Antibody mutations against a KaiC-like domain

The target is a KaiC-like domain-containing protein from Halobacteriales: MSGLSAALDGESSVLVLSPSMSSETDEACVGMLTDSPPAEENVLWVTFTRSPDACIQDWLAHANGRPANLRFISVGETVRSVATSAPMQETSTDAVVDTLSNPGDLTGLGIKISEVLQQWHGNGNRTVACFHSLTALLQYSDVQTVYKFLHVLTGRFTTADVTAHFHLDPEAHDSQTINTLKTLFDAVAEFDGNEWNVKTR

The starting binder is an antibody Fv: VH: EVKLDETGGGLVQPGRPMKLSCVASGFTFSKSLMNWVRQSPEKGLEWVAQIIIEAFDYETYYSDSVKGRFTISRDDSKSSVYLQMNNLRVEDMGIYYCTGKRRKDEYWGQGTSVTVSS VL: DVVMTQTPLSLPVSLGDQASISCRSSQSVVTRDGEIQLRWYLQKPGQSPKVLIYKASKRMSGVPDRFSGSGSGTDFTLKISRVEAEDLGVYFCSQNVKKPYTFGGGTKLEIK

Here is the predicted structure of the unmutated complex.
């Protein structure tokens, strides 16, 4: 994982091509979120299918220490996990969970992301983000709509000094879709079953 | 090597304007919060003004003692930050530092002296 | 405004002594996310201030481990375990949680 992080140094946005259910993907995801010491980071997860609790377990399994700030934007079916908010549990990382019930509401998603970035701006931490997943998003919005949304979002992350990665399952989409989305990102990290391969623009 | 190079200070009479400039190098200027901080023997270090980055519309903030008289601005293409000081008062006298902050890092220039005297 | 009060104003020492500087704030310098936003600076003669400690206790890169910061809430301390000649100058604390950002009045560390 340190080799992957080094290959991505200086990149603002990364497309991660890997199978949806892979322990290598989970380790790589946390590795990209912990390139700096966790105590110096604001960590944002945007999730469609994974619960905040599952993401926290991945963090605990692969990271050394708690992030300075932790926020989730749970899109769609994860509304039921609101009762597991981190501030109310002694054994979990303090986390704030926001919800967006309509996964097709990309304007609302963009607003929620921007509000988090504004709250964290200037607090002295590095901001890192994981978007999990574009595969899930594409079940609710077409490629052209997702492309336009991502164009705006990745530009926003760049100007706001955010390092972010976006998960896409290459086996769930045709090559035209994958190639279209690749054009939006500074780098593409692809898992071939054995190792990670990184191409930068 | 990080450098912040302030210019534009000097002697000015009360009520007159002065403009300070700061040229930065060696760090990512466009992603850095920029401030002016002044220092005098009587009041020590005082934060004067801040300008945010493009992602947040270059919002500006001022201490109450300079609000309405001073204007901070930046030009990311020139890696420069400016302080326009109007209607200067004797209490504005001091060394003015340009500072930049990105994540945990904080950089200070060497300062430019502003003397307000009749 | 958050008032930052430093004591002592002047701290005469011999080289090799331990030094302790206090900074007290009139309000909490903890963010709504629970982070302490207090910094310590050293200004050597003829130079601008430089950050030594951030978040009350964390050393900036290149700062010797003889410098340590501690404290919580409104009461903070900077300690120098064995003073060296290069440590002489004026120490400031500052809060960066509420605008206007404010500094302590300074503590001059000088030879007896």
């Amino acid at each position: 994982m340190s080799g992957l992080s080094a290959a991505l140094d200086g990149e603002s946005s990364v497309l991660v091509l890997s199978p949806s259910m892979s322990s290598e993907t989970d380790e790589a995801c946390v590795g990209m979120l912990t390139d700096s010491p966790p105590a110096e980071e604001n960590v944002l997860w945007v999730t469609f299918t994974r619960s905040p609790d599952a993401c926290i377990q991945d963090w605990l399994a692969h990271a050394n220490g708690r992030p300075a700030n932790l926020r989730f934007i749970s899109v769609g079916e994860t509304v039921r996990s609101v009762a597991t908010s981190a501030p109310m549990q002694e054994t979990s990382t303090d986390a704030v969970v926001d919800t967006l019930s309509n996964p097709g509401d990309l304007t609302g998603l963009g607003i929620k992301i921007s509000e988090v970035l504004q709250q964290w701006h200037g607090n002295g931490n590095r901001t890192v983000a994981c978007f999990h997943s574009l595969t899930a998003l594409l079940q609710y919005s077409d490629v052209q709509t997702v492309y336009k949304f991502l164009h705006v979002l990745t530009g926003r992350f760049t100007t706001a000094d955010v390092t972010a990665h976006f998960h896409l399952d290459p086996e769930a989409h045709d090559s035209q879709t994958i190639n279209t989305l690749k054009t939006l990102f500074d780098a593409v990290a692809e898992f071939d079953g054995n190792e990670w391969n990184v191409k930068t623009r | 090597e990080v450098k912040l190079d302030e210019t534009g200070g000097g002697l000015v009479q009360p009520g007159r304007p002065m403009k300070l400039s700061c040229v930065a190098s060696g760090f990512t200027f466009s992603k850095s919060l920029m401030n002016w901080v002044r220092q005098s023997p009587e009041k020590g270090l005082e934060w004067v003004a801040q300008i945010i980055i493009e992602a947040f519309d270059y919002e500006t903030y001022y201490s109450d003692s300079v609000k309405g008289r001073f204007t901070i601005s930046r030009d990311d293409s020139k890696s420069s930050v400016y302080l326009q000081m109007n209607n200067l008062r004797v209490e504005d006298m001091g060394i003015y530092y340009c500072t930049g902050k990105r994540r945990k890092d904080e950089y200070w220039g060497q300062g430019t002296s502003v003397t307000v005297s009749s | 405004d958050v008032v930052m009060t430093q004591t002592p104003l002047s701290l005469p020492v011999s080289l090799g002594d331990q030094a302790s500087i206090s900074c007290r704030s009139s309000q909490s310098v903890v963010t709504r996310d629970g982070e302490i936003q207090l910094r310590w600076y050293l200004q050597k003669p003829g130079q601008s201030p430089k950050v030594l400690i951030y978040k009350a206790s964390k050393r900036m890169s290149g700062v010797p481990d003889r410098f340590s910061g501690s404290g919580s809430g409104t009461d903070f301390t900077l300690k120098i375990s064995r003073v060296e000649a290069e440590d002489l100058g004026v120490y400031f604390c500052s809060q960066n949680v509420k605008k206007p950002y404010t500094f302590g009045g300074g503590t001059k560390l000088e030879i007896k």

Binder residues carry H: (heavy chain) or L: (light chain), and target residues have no prefix. Numbering runs sequentially along each chain. Every structure and binding outcome here is a prediction, with no experiment behind it.

The site centres on a target helix bearing L117, Q118 and W120, and the following loop, H121 to N125. Around them lie R126, the stretch from R156 to D161, strand residues N69 and R71, and loop residues A39 and E40. The starting Fv is our first working design.

Design 1. Are H:F56I and L:D33I tolerated without loss of affinity? Result: No, predicted affinity falls sharply. In CDR-H2, H:F56 rested against L117, Q118 and H121, while L:D33 in CDR-L1 touched N69. The variant has no reliable pose, so losing either the ring or the charge could be responsible.

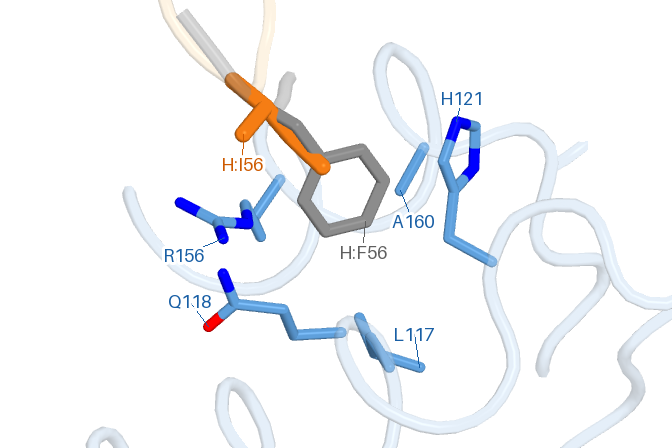
H:F56I, overlaid on the earlier pose near L117, Q118 and H121, with the old side chain gray, the new one orange and target residues blue. Here and below, any dashes link polar atoms that lie close in one sampled model; the text goes by what most predictions agree on, which may be fewer bonds.

Design 2. What impact do H:R103Y and L:Y54R have on binding strength? Result: Predicted strength is about the same, so neither is kept. In CDR-H3, H:R103 formed a salt bridge with D161 but sat near the like-charged R126. Tyrosine lies against both and hydrogen-bonds to D161. Framework position L:54 trades its hydrogen bond with E40 for one to the G124 backbone. Gains and losses may cancel.

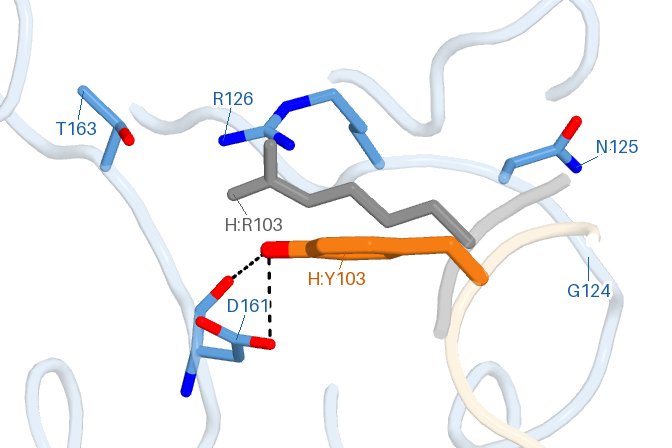
H:R103Y beside N125, R126 and D161.

Design 3. Do H:F56W and L:E35S strengthen or weaken the complex? Result: They weaken the modelled complex greatly, leaving its arrangement uncertain. Tryptophan may be too bulky for the phenylalanine's place on the helix, or serine too short to keep the hydrogen bond from L:E35 in CDR-L1 to N125.

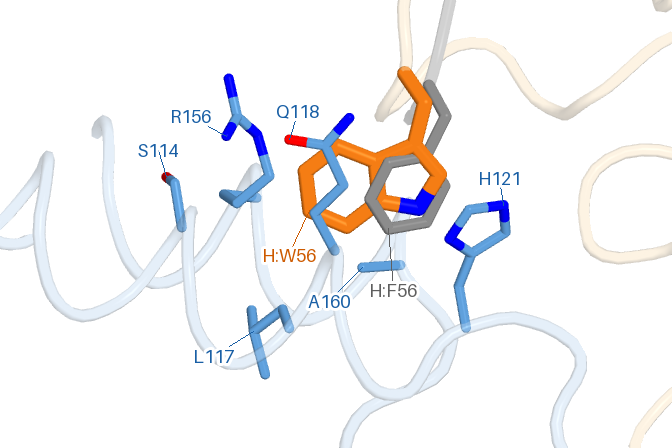
H:F56W beside L117, Q118 and H121.

Design 4. Are H:L33W and H:R103K tolerated? Result: No, predicted affinity drops. H:L33 in CDR-H1 only grazed H121 and G122, whereas tryptophan contacts Q118 and hydrogen-bonds to H121. H:K103 gains a backbone hydrogen bond with G124 but lacks the D161 salt bridge. The pose shifts, separating H:F56 from H121 and H:K104 from E40, which may outweigh the new contacts.

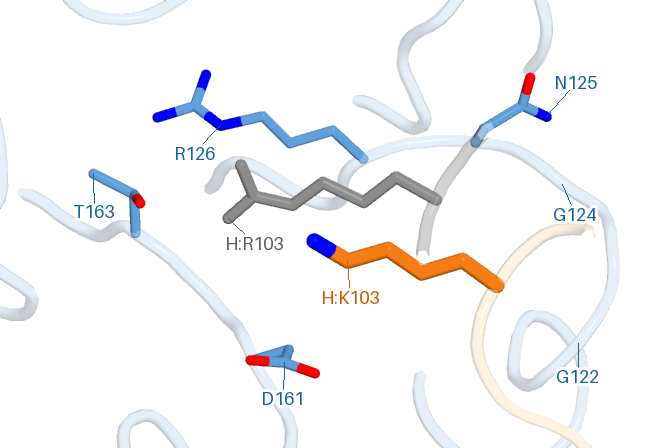
H:R103K beside G124, R126 and D161.

Design 5. How do H:R102K and L:E35Y affect binding strength? Result: Predicted strength decreases steeply, and no trustworthy pose emerges. H:R102 in CDR-H3 paired with D161, and L:E35 bonded to N125. Lysine keeps the charge but loses arginine's broad hydrogen-bonding head, while tyrosine puts a ring where a carboxylate was. Either could matter.

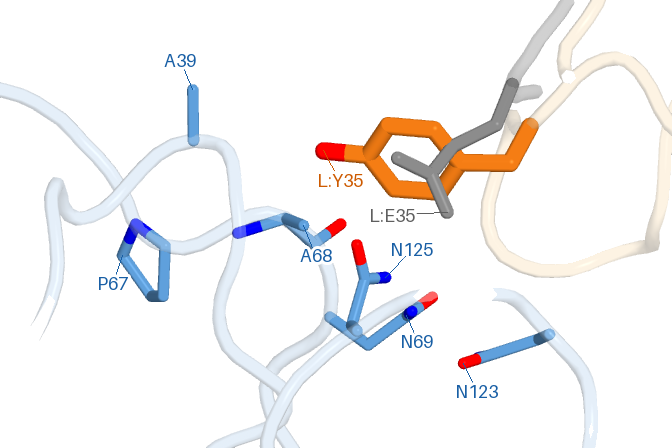
L:E35Y beside N69, N123 and N125.

Design 6. Do H:F56A and L:K55N strengthen or weaken the complex? Result: They are predicted to weaken it severely. Alanine removes the ring that covered the helix. Asparagine shortens L:K55 in CDR-L2, which reached N125 and the A39 backbone. Without a dependable pose, we cannot say which change matters more.

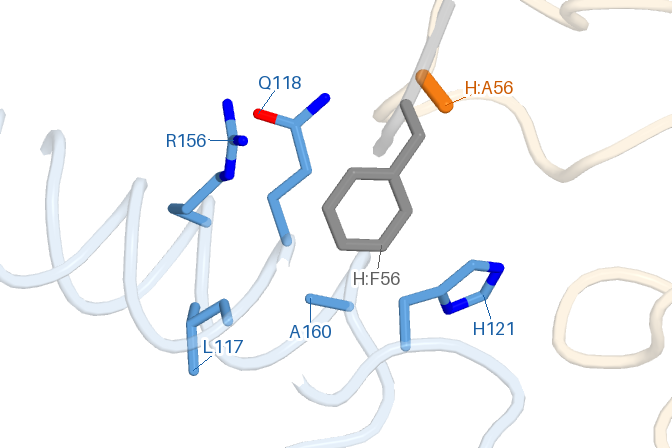
H:F56A, overlaid on the earlier pose near L117, Q118 and H121.

Design 7. Are H:K104G, L:D33K and L:Y54L tolerated? Result: No, expected affinity is far lower, and the binder's placement is unclear. The mutations remove the groups with which H:K104 in CDR-H3 and L:Y54 held E40. They also put a positive charge near R71, plausibly a repulsive one.

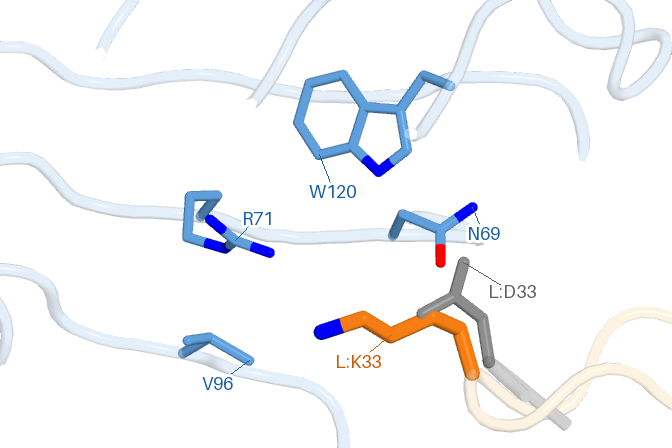
L:D33K beside N69, R71 and W120.

Design 8. What do H:I52G and L:D33E do to binding strength? Result: Predicted strength increases, and this becomes the working design. Glycine gives up the contact between H:I52 in CDR-H2 and H121. Glutamate, one carbon longer than aspartate, still touches N69 and adds a salt bridge with R71 and a hydrogen bond to W120. That reach is a plausible explanation, though the mutations are not tested separately.

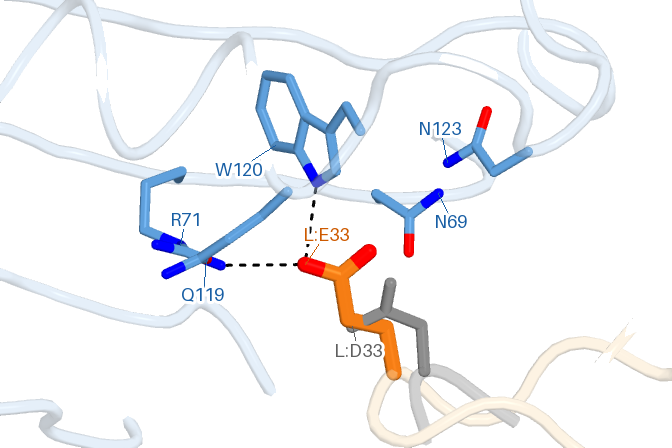
L:D33E beside N69, R71 and W120.

Design 9. Do H:A55L and H:R102S strengthen or weaken the complex? Result: They weaken it greatly in prediction, with no credible pose. H:A55 in CDR-H2 nestled against T159 and A160, where leucine may not fit. Serine cannot replace the salt bridge from H:R102 to D161.

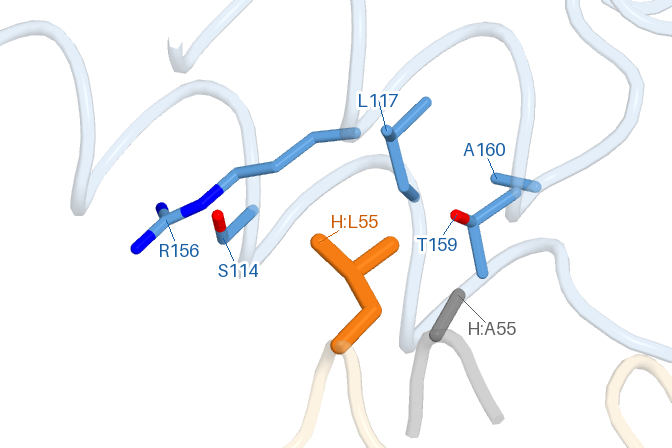
H:A55L beside R156, T159 and A160.

Design 10. Are the conservative H:E54D and H:R102K tolerated? Result: No, computed affinity falls a long way. Position H:54 in CDR-H2 only brushes T159 before and after, and H:K102 still pairs with D161. Elsewhere, H:K104 loses E40 and G124, and H:F56 loses A160, but H:K31 and H:Y61 gain bonds. The contacts do not explain so large a drop.

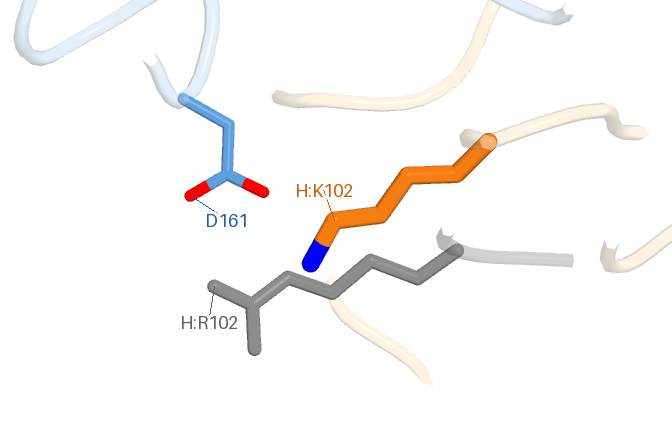
H:R102K beside D161.

Design 11. What impact do H:G52L, H:R103Y and L:A56L have? Result: Predicted binding strength increases, and all three enter the working design. H:L52 reaches Q118, where glycine had no steady contact. H:Y103 lies against R126 and D161 without arginine's charge repulsion, and its backbone bonds to G124. H:K31 gains a D161 salt bridge, perhaps replacing the one given up, while H:K104 releases E40 and G124. L:56 in CDR-L2 stays off the target. Since H:R103Y also appears in the neutral design 2, its benefit may depend on its companions.

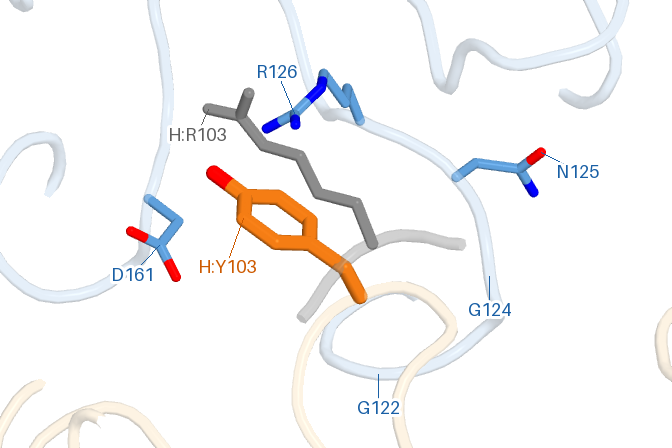
H:R103Y beside G124, R126 and D161.

Design 12. Do H:I53N and H:Y103N strengthen or weaken the complex? Result: They weaken the modelled complex substantially. H:53 in CDR-H2 exchanges its packing against H121 for a hydrogen bond to the T159 backbone. H:N103 keeps the backbone bond with G124 and hydrogen-bonds to D161, but no longer covers R126. Small polar groups seem poor substitutes for this packing.

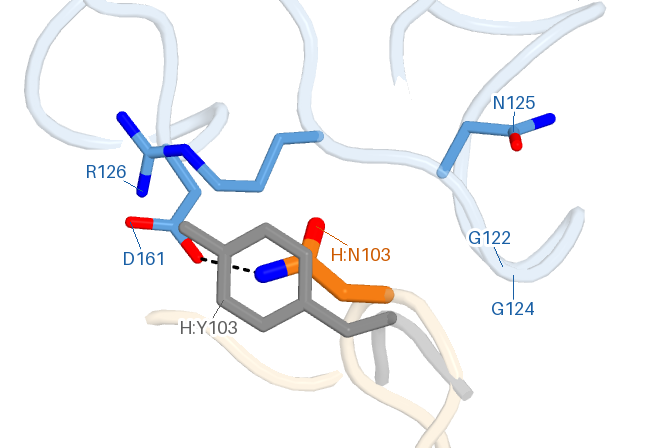
H:Y103N beside G124, R126 and D161.

Design 13. Are H:E106D and L:K99Y tolerated? Result: Yes, predicted affinity even improves, and both join the working design. Neither position, in CDR-H3 and CDR-L3 respectively, touches the target steadily before or after. L:R39 gains a hydrogen bond to the G122 backbone as H:K101 loses contact with G122. The effect may be indirect, and the contacts leave it unexplained.

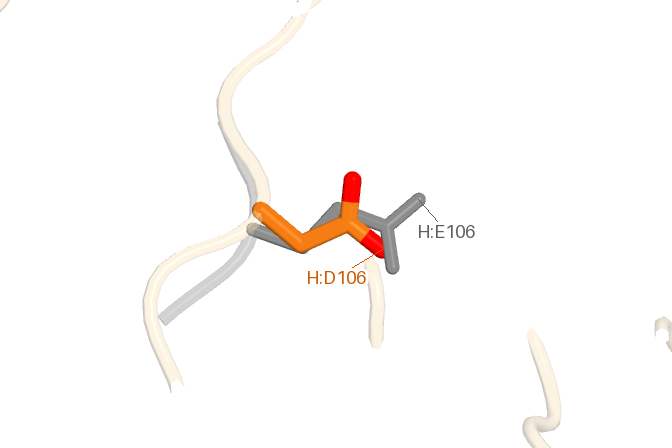
H:E106D, with no target residue close enough to draw.

Design 14. How do H:A55N and L:R32K affect binding strength? Result: Predicted strength decreases sharply, and the pose becomes unreliable. H:A55 sat against T159 with its backbone bonded to R156, a fit that asparagine may crowd. L:R32 in CDR-L1 lay along R71 despite their like charges and paired with D98, an arrangement lysine may not reproduce.

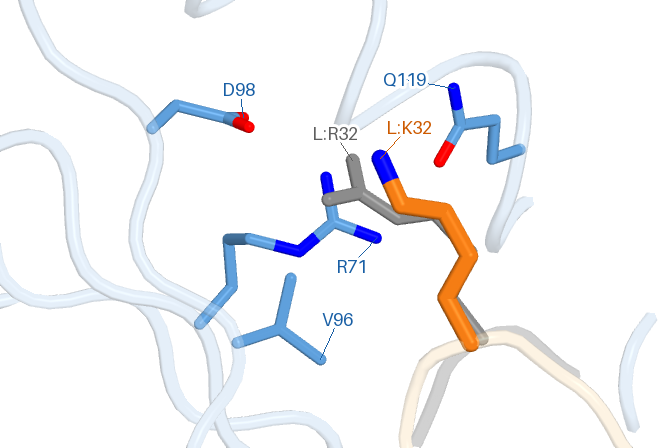
L:R32K beside R71, V96 and D98.

Design 15. Do H:L33Y, H:A55S and L:E35L strengthen or weaken the complex? Result: They are expected to weaken it greatly, and no convincing pose remains. Tyrosine enlarges the leucine that touched H121, serine adds a hydroxyl beside T159, and leucine cannot make the hydrogen bonds from L:E35 to N69 and N125. Any of these could contribute.

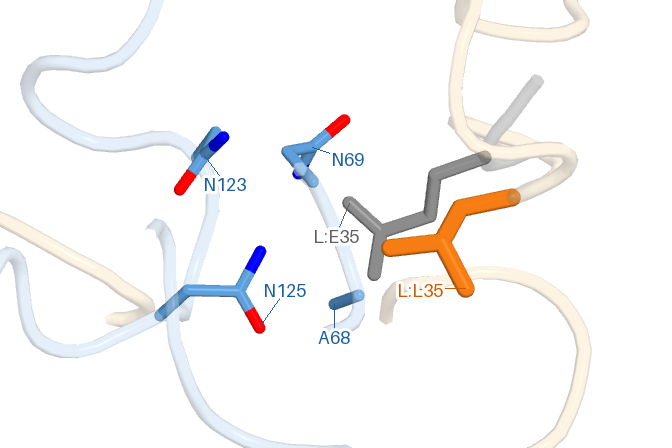
L:E35L, overlaid on the earlier pose near N69 and N125.

The best overall is design 13, with a confidently modelled interface and far better predicted binding than the start. It carries H:I52L, H:R103Y, H:E106D, L:D33E, L:A56L and L:K99Y: VH: EVKLDETGGGLVQPGRPMKLSCVASGFTFSKSLMNWVRQSPEKGLEWVAQILIEAFDYETYYSDSVKGRFTISRDDSKSSVYLQMNNLRVEDMGIYYCTGKRYKDDYWGQGTSVTVSS VL: DVVMTQTPLSLPVSLGDQASISCRSSQSVVTREGEIQLRWYLQKPGQSPKVLIYKLSKRMSGVPDRFSGSGSGTDFTLKISRVEAEDLGVYFCSQNVKYPYTFGGGTKLEIK

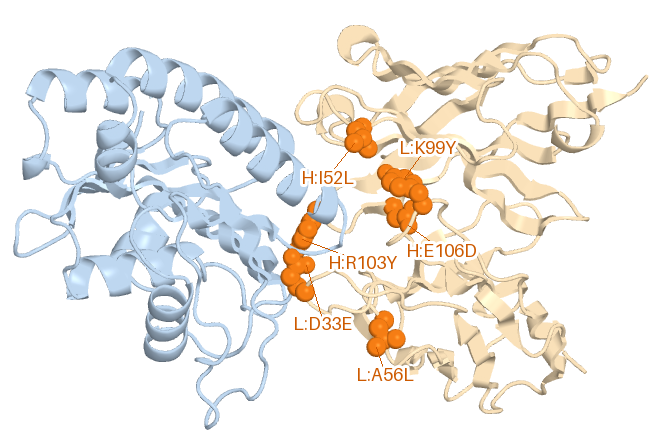
The final complex, with the target pale blue, the binder pale orange and side chains that differ from the start as orange spheres.

What does this target want from a binder? Mutations always come in groups here, so each preference is an inference.

Along the helix and H121, the predictions favor nonpolar packing from phenylalanine at H:56, leucines at H:33 and H:52, and isoleucine at H:53, with a small alanine at H:55 beside T159. At D161 they favor positive partners, H:K31 and H:R102. Beside R126, they lean toward a broad, uncharged tyrosine at H:103.

On the light chain, they favor long polar side chains: L:E33 for R71 and W120, L:R32 for D98, L:E35 for N69 and N125, and L:K55 for N125 and the A39 backbone. The salt bridge to E40 appears dispensable.

The predictions argue against replacing H:F56 or L:E35, enlarging H:A55, putting aromatic rings at H:33, or placing a hydrophobic or positive residue at L:33. Even swapping arginine for lysine deserves caution, since every design that does so is predicted to bind less well.